Mutating a nanobody against a CENP-V/GFA domain

The surface covered by this nanobody was a patch of strands and flanking loops, where hydrophobic side chains lay among arginines. It belonged to a CENP-V/GFA domain-containing protein from leotiomyceta. All structures and changes in binding described here were computed from models of the interface, not measured.

Target sequence: MSQKPSSPPTTVTGSCLCQAVKYTVSGSPRGTVLCHCSNCQKTTGSAFANNLRVLKSKLTILSGEDKIKCHKDSNTKSGIELSRYFCGDCGSPVYLTNPEFQGLVVLYTGCIDTDAKHERPRGEMFGENTRKWFAGVEGASKL

Starting nanobody: QVQLQESGGGLVQAGGSLRLSCAASGNSLLLYNVGWYRQAPGKEREFVAAIDIDSETTYADSVKGRFTISRDNAKNTVYLQMNSLKPEDTAVYYCASLLVPYWGQGTQVTVSS

Computed backbone of the complex, before any changes:
Amino acid sequence: MSQKPSSPPTTVTGSCLCQAVKYTVSGSPRGTVLCHCSNCQKTTGSAFANNLRVLKSKLTILSGEDKIKCHKDSNTKSGIELSRYFCGDCGSPVYLTNPEFQGLVVLYTGCIDTDAKHERPRGEMFGENTRKWFAGVEGASKL
Amino acid sequence: QVQLQESGGGLVQAGGSLRLSCAASGNSLLLYNVGWYRQAPGKEREFVAAIDIDSETTYADSVKGRFTISRDNAKNTVYLQMNSLKPEDTAVYYCASLLVPYWGQGTQVTVSS
């Protein structure tokens, strides 16, 4: 009999590279998705972003809110202007918001410090932009 | 093709009830985390309720105690039971995948006084 262990509710914590920005997310958020779009590749400086969507009401900025800067990204595939937030001191991309999904925040998982950083992505978006050397995440749905 | 399809909207008297359904086809991941949003004429879309794969729920304050979100994973469907409806609940109701940002097409709910 195979069982997945159920995790008790745990707070997720994250921080930028220089540690000026710190946050918590309550409620044991789960489910991440890779995004291979070019804007996410550029924002993270990597082959993709891994994104965790949480309700804004569960996100608490503990410190460094005054260091957070915003880039309004209007050149998106959906045509919707996204607000991309990053630490102004070290450049770490922290989260984004989408006006079509009010009350939702998309965290870049690269800043997560707790064990939630190890959660395997459930899916992949914009697969046509996947780097040719990357085979995808085992078991993730192609979206 | 992936789709979210809302159903169950209609015209109802104040104090009445409706149950909305959101069904996914093409990819069950669309219902991993689901939110209901609504938009009245001339207003921005607003959050109503959410449910995740483990059936944990979150509600906007304006609907707490009146609306119940639930899921049936075998049918790949999420439901919004709306009780004690008020004219202020009149809106187009959308289901959305919160894991993958997809919207359904919407279903109209009209609550008459």

Residues are numbered sequentially along each chain, without an antibody numbering scheme. At the start, the nanobody's CDR3 lay across the target's G31, T32, V33, R53, F101, M125 and L143. CDR1 met target R122, while the framework helped cover target F101 and Q102. Each trial mutated the template, meaning the best nanobody up to that point.

Trial 1 introduced S97->L in CDR3, and predicted binding was much weaker. Like the serine, the leucine only grazed target F101. Nearby, binder L99 gained target R53 but left G31 and T32, and binder P101 left target M125. The extra bulk may have displaced the loop without adding useful contact of its own.

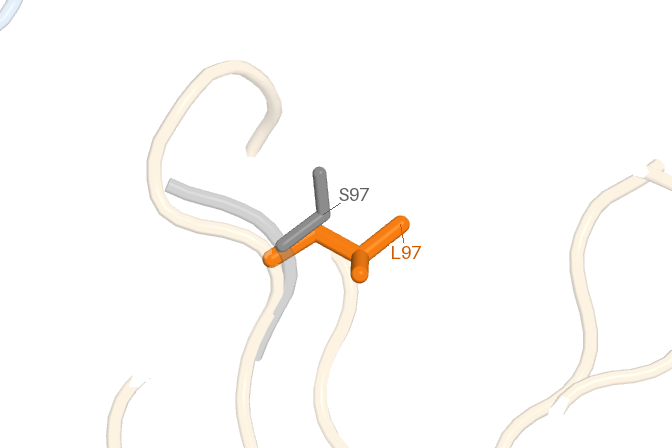
S97->L is shown with no target residue near enough to draw, in the close-up colours of gray for the old side chain, orange for the new and blue for any target residues. The close-ups each come from a single predicted structure, whose polar contacts are dashed; a bond that most other predictions lack is treated as absent in the text.

Trial 2 combined D54->Y in CDR2 with V100->L in CDR3, and the modelled interface deteriorated sharply. The tyrosine rested against target R30, which the aspartate had hardly reached, and the leucine kept the valine's contact with target L143. However, binder L29 and Y32 both lost hold of target R122. That loss, or the removal of an acid from a basic region, could have been responsible.

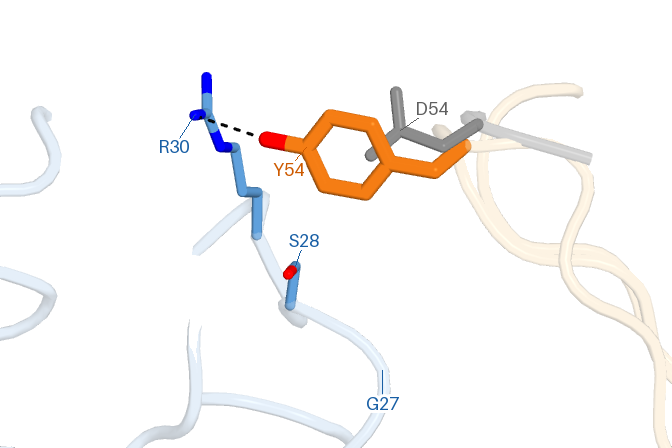
D54->Y is shown near target G27, S28 and R30, with the old binder laid onto the new pose.

In trial 3, Y32->T in CDR1 and L98->I in CDR3 had a strongly negative predicted effect. Y32 had lain against target G31 and R122 and hydrogen-bonded to the arginine, whereas the short threonine merely brushed target R30. Position 98 exchanged target F101 for L104 and a backbone hydrogen bond to R53. Both mutations gave up an aromatic contact, so neither could be blamed alone.

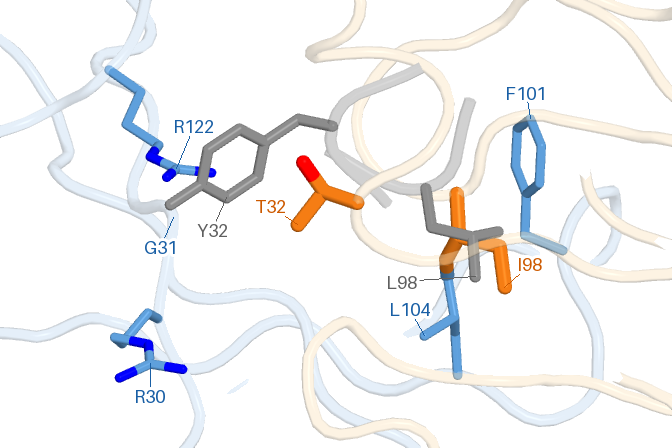
L98->I and Y32->T are shown among target R30, G31, F101, L104 and R122.

Trial 4 paired Y32->K with P101->H in CDR3, and the modelled interaction became far weaker. The histidine kept the proline's contacts with target R53 and F101, hydrogen-bonded to R53 and reached L104 in place of M125. The lysine found no lasting partner. It had replaced a ring suited to lying against target R122 with a like charge, which plausibly outweighed anything the histidine offered.

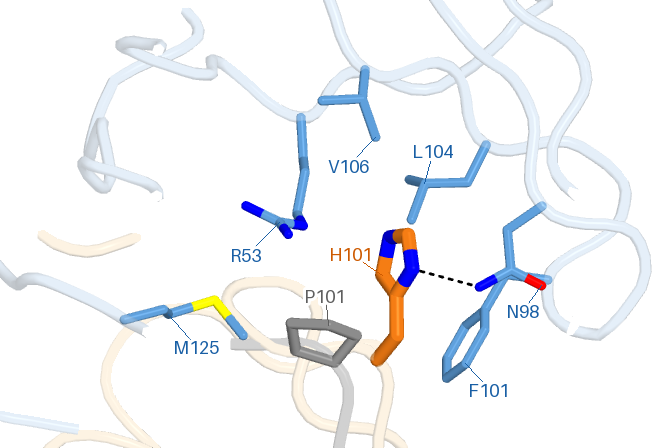
P101->H is shown with target R53, N98, F101, L104, V106 and M125.

The mutations of trial 5, Y32->L and S97->N, were predicted to impair binding severely. Leucine could not make the tyrosine's hydrogen bond and scarcely reached target R122, while the asparagine made no persistent contact. As in trial 1, target T32 and M125 slipped away from CDR3, so a disturbance from position 97 may have added to the loss of the ring.

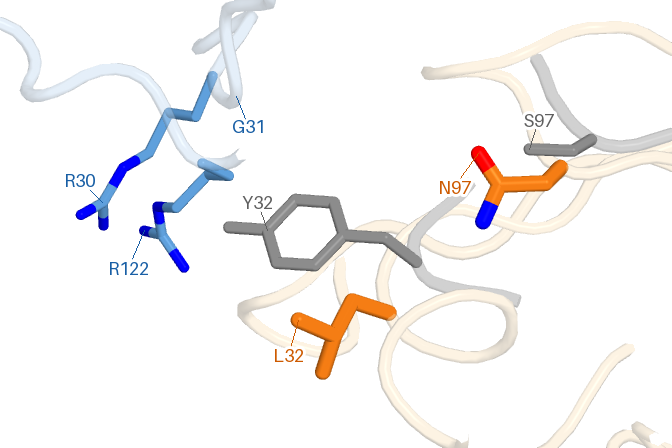
Y32->L and S97->N are shown near target R30, G31 and R122.

Trial 6 brought N33->I in CDR1 together with E56->L in CDR2, and the modelled interface improved. Both original residues had been marginal, N33 near target R30 and E56 near target G27. Now I33 lay against target R53 and L56 against target K58, while the backbone of binder T57 hydrogen-bonded to K58. Arginine and lysine have long hydrocarbon stems, which probably suited these nonpolar partners. Both mutations entered the template, their separate contributions unknown.

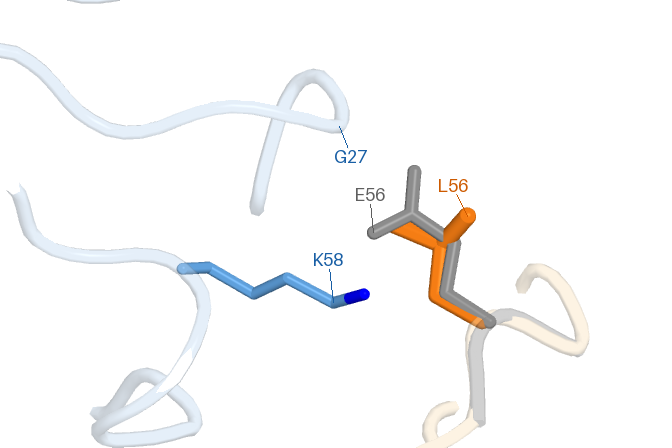
E56->L is shown beside target G27 and K58, with the old binder laid onto the new pose.

With T57->D in CDR2 and L99->W in CDR3, trial 7 left predicted binding essentially unchanged. The tryptophan kept the leucine's contacts with target G31 and V33, extended to R122 and L143, and hydrogen-bonded to G31 and, through its backbone, to R53. Meanwhile binder Y32 shifted from target R122 to R30, and position 57 lost its bond to target K58. Gains and losses seemed to cancel, and the template was kept.

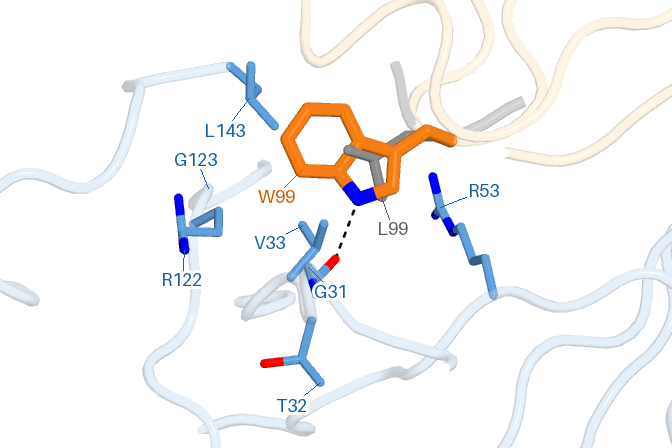
L99->W is shown with target G31, T32, V33, R53, R122, G123 and L143.

Trial 8 made N27->P in CDR1 and T57->I, and the modelled interaction got weaker. Position 27 lost a faint contact with target L143, and position 57 again lost its bond to target K58. Since that bond had vanished in trial 7 at no net cost, the contacts did not clearly explain the decline.

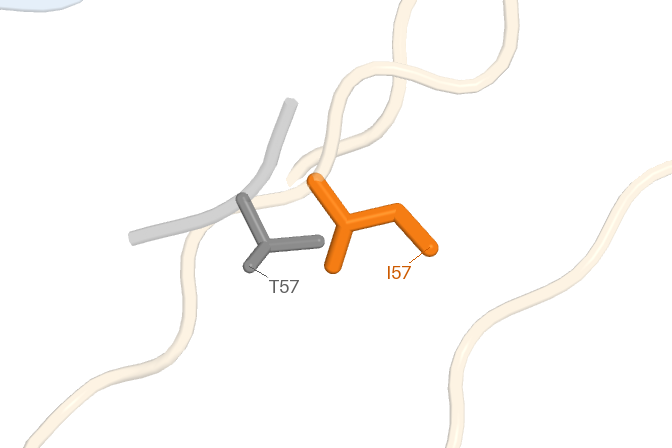
T57->I is shown with no target residue close enough to be drawn.

Trial 9 tested L99->W alone, and the predicted effect was neutral. The tryptophan again reached target R122 and L143 and hydrogen-bonded to the backbone of G31, and again binder Y32 left R122 for R30. The new ring appeared to take over an existing job rather than add one. The resemblance to trial 7 also suggested that T57->D had mattered little.

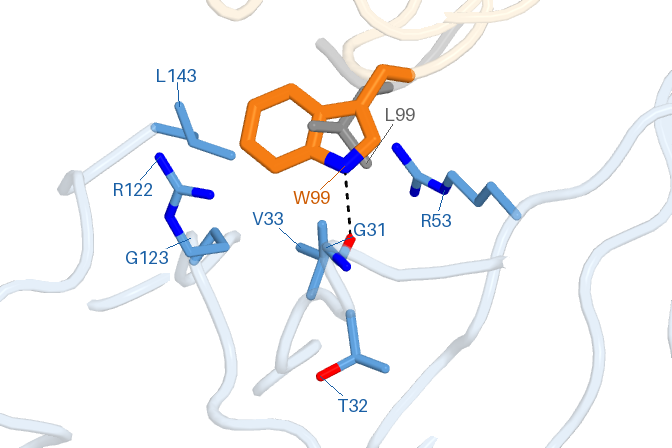
L99->W is shown among target G31, T32, V33, R53, R122, G123 and L143.

In trial 10, the single mutation P101->Y made predicted binding stronger. In the template, the proline had touched target F101 and M125. The tyrosine retained both and also covered R53 and L104, while the backbone of binder L99 regained a hydrogen bond to target R53. A broad aromatic ring probably suited this patch because it could span the hydrophobic side chains and the arginine together. Y101 joined the template.

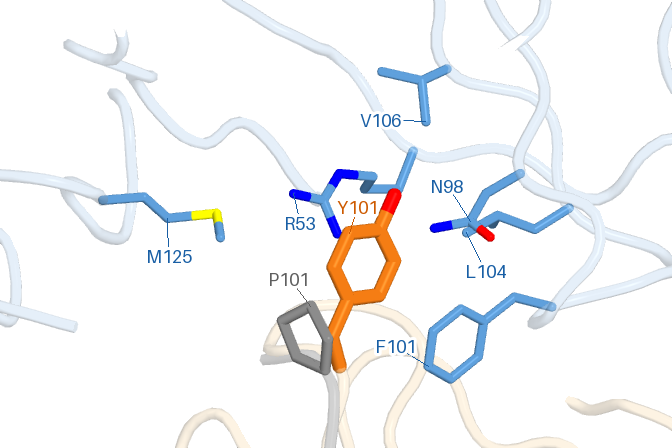
P101->Y is shown with target R53, N98, F101, L104, V106 and M125.

Trial 11 introduced I33->V and L56->I, and the modelled interface deteriorated greatly. Isoleucine at 56 still lay against target K58, but valine at 33, one carbon shorter than its predecessor, only skimmed target R53 and L55. The contacts therefore pointed to lost reach at position 33, although altered branching at 56 could also have contributed.

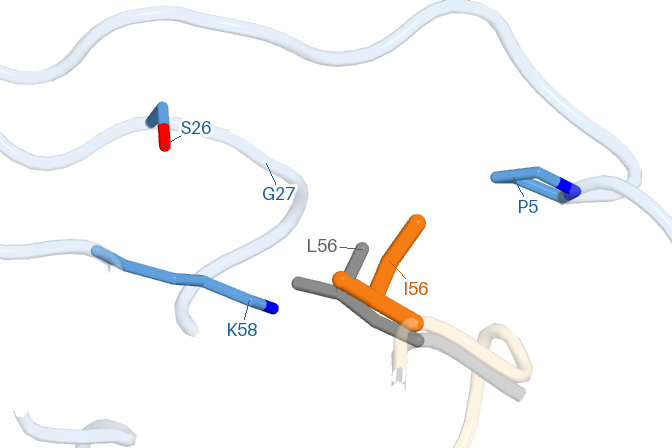
L56->I is shown near target P5, S26, G27 and K58.

For Y32->V and Y101->I in trial 12, predicted binding was much weaker. The valine gave up the tyrosine's contact and hydrogen bond with target R122. The isoleucine held target R53 and F101 but fell short of L104 and M125, and binder L98 lost a backbone hydrogen bond to target R53. Smaller aliphatic side chains apparently could not cover what the rings had covered.

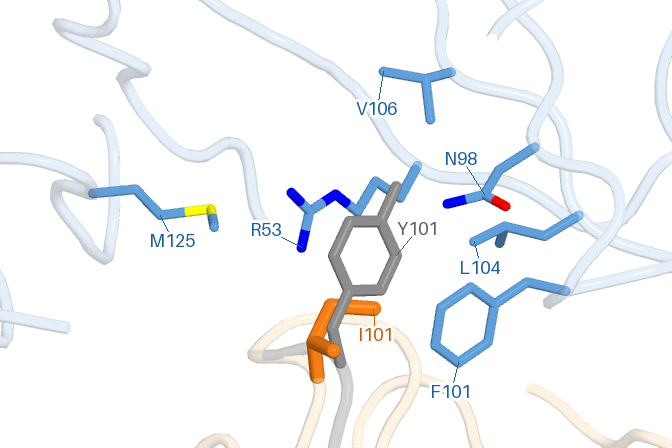
Y101->I is shown with target R53, N98, F101, L104, V106 and M125.

Trial 13 combined D54->N with L98->Y, and the modelled interaction stayed about as strong. Position 54 traded a salt bridge with target R30 for a hydrogen bond to the backbone of target S28. The tyrosine preserved the leucine's contacts with target F101 and L104 and its backbone bond to R53, adding G103. Either both changes were mild or they offset each other.

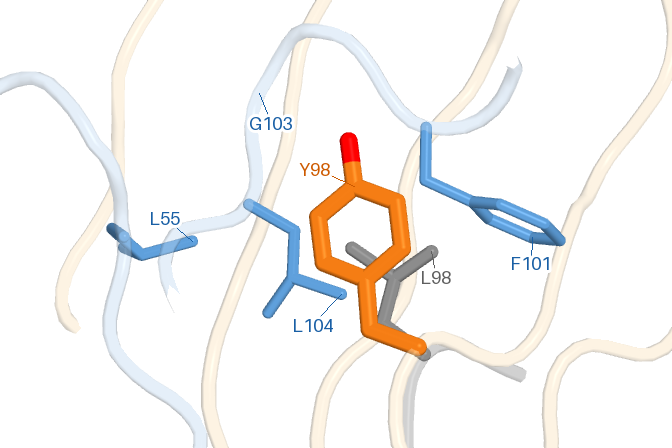
L98->Y is shown beside target L55, F101, G103 and L104.

On its own in trial 14, L98->Y was predicted to leave binding much as it was. The ring added contacts with target L55 and Q102, including a hydrogen bond to the Q102 backbone, but framework residues Y37 and F47 lost target F101 and G103, respectively. Contact seemed merely redistributed, which implied that D54->N had also been roughly neutral. The template retained L98.

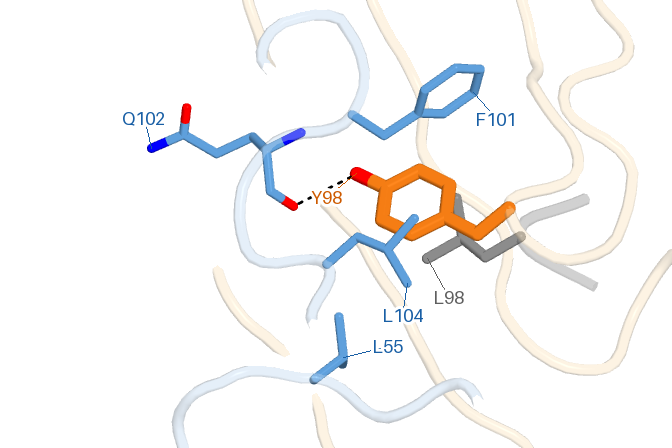
L98->Y is shown beside target L55, F101, Q102 and L104.

Trial 15 made L56->D and L99->F, and the predicted effect was positive. The aspartate kept the leucine's contact with target K58 and added a salt bridge, as did binder D54. The phenylalanine preserved contact with target G31 and V33 and the backbone bond to R53, and it took over R122 from binder Y32. Tryptophan had made a similar exchange without benefit, hinting that the charge pairing mattered, though neither mutation was tested alone. Charge was probably not the whole explanation, since the original glutamate at 56 had not engaged K58. Both mutations were carried forward.

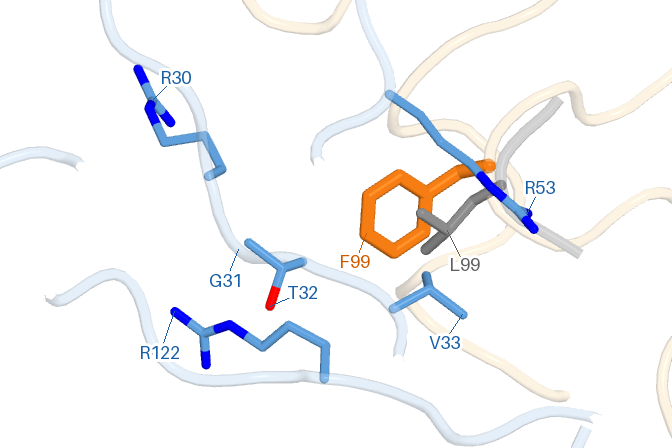
L99->F is shown with target R30, G31, T32, V33, R53 and R122.

The best design overall thus differed from the start by N33->I, E56->D, L99->F and P101->Y. Its predicted binding was far stronger, and its interface was modelled with confidence.

Final nanobody: QVQLQESGGGLVQAGGSLRLSCAASGNSLLLYIVGWYRQAPGKEREFVAAIDIDSDTTYADSVKGRFTISRDNAKNTVYLQMNSLKPEDTAVYYCASLFVYYWGQGTQVTVSS

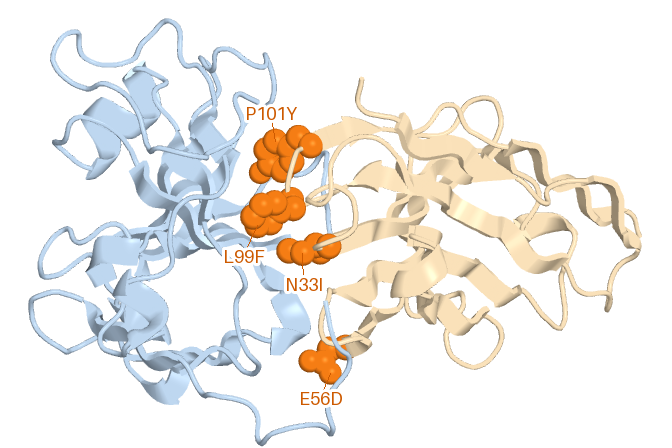
The whole final complex is shown with the target in pale blue, the binder in pale orange and the side chains that differ from the start as orange spheres.

Taken together, the predictions favored broad hydrophobic coverage around target R53, L55, F101, L104 and M125. This came from tyrosine at binder position 101, isoleucine at 33 and leucine or tyrosine at 98, with framework Y37, F47 and W103 around target F101 and Q102. They also favored an aromatic ring against target R122, supplied by binder Y32 or F99, and short acidic residues at binder 52, 54 and 56 facing target K58 and R30. The changes to avoid were enlarging binder S97 and, on the evidence of paired mutations only, replacing Y32 with a nonaromatic residue, shortening I33, trading Y101 for isoleucine, or adding bulk at 54 and 100 together.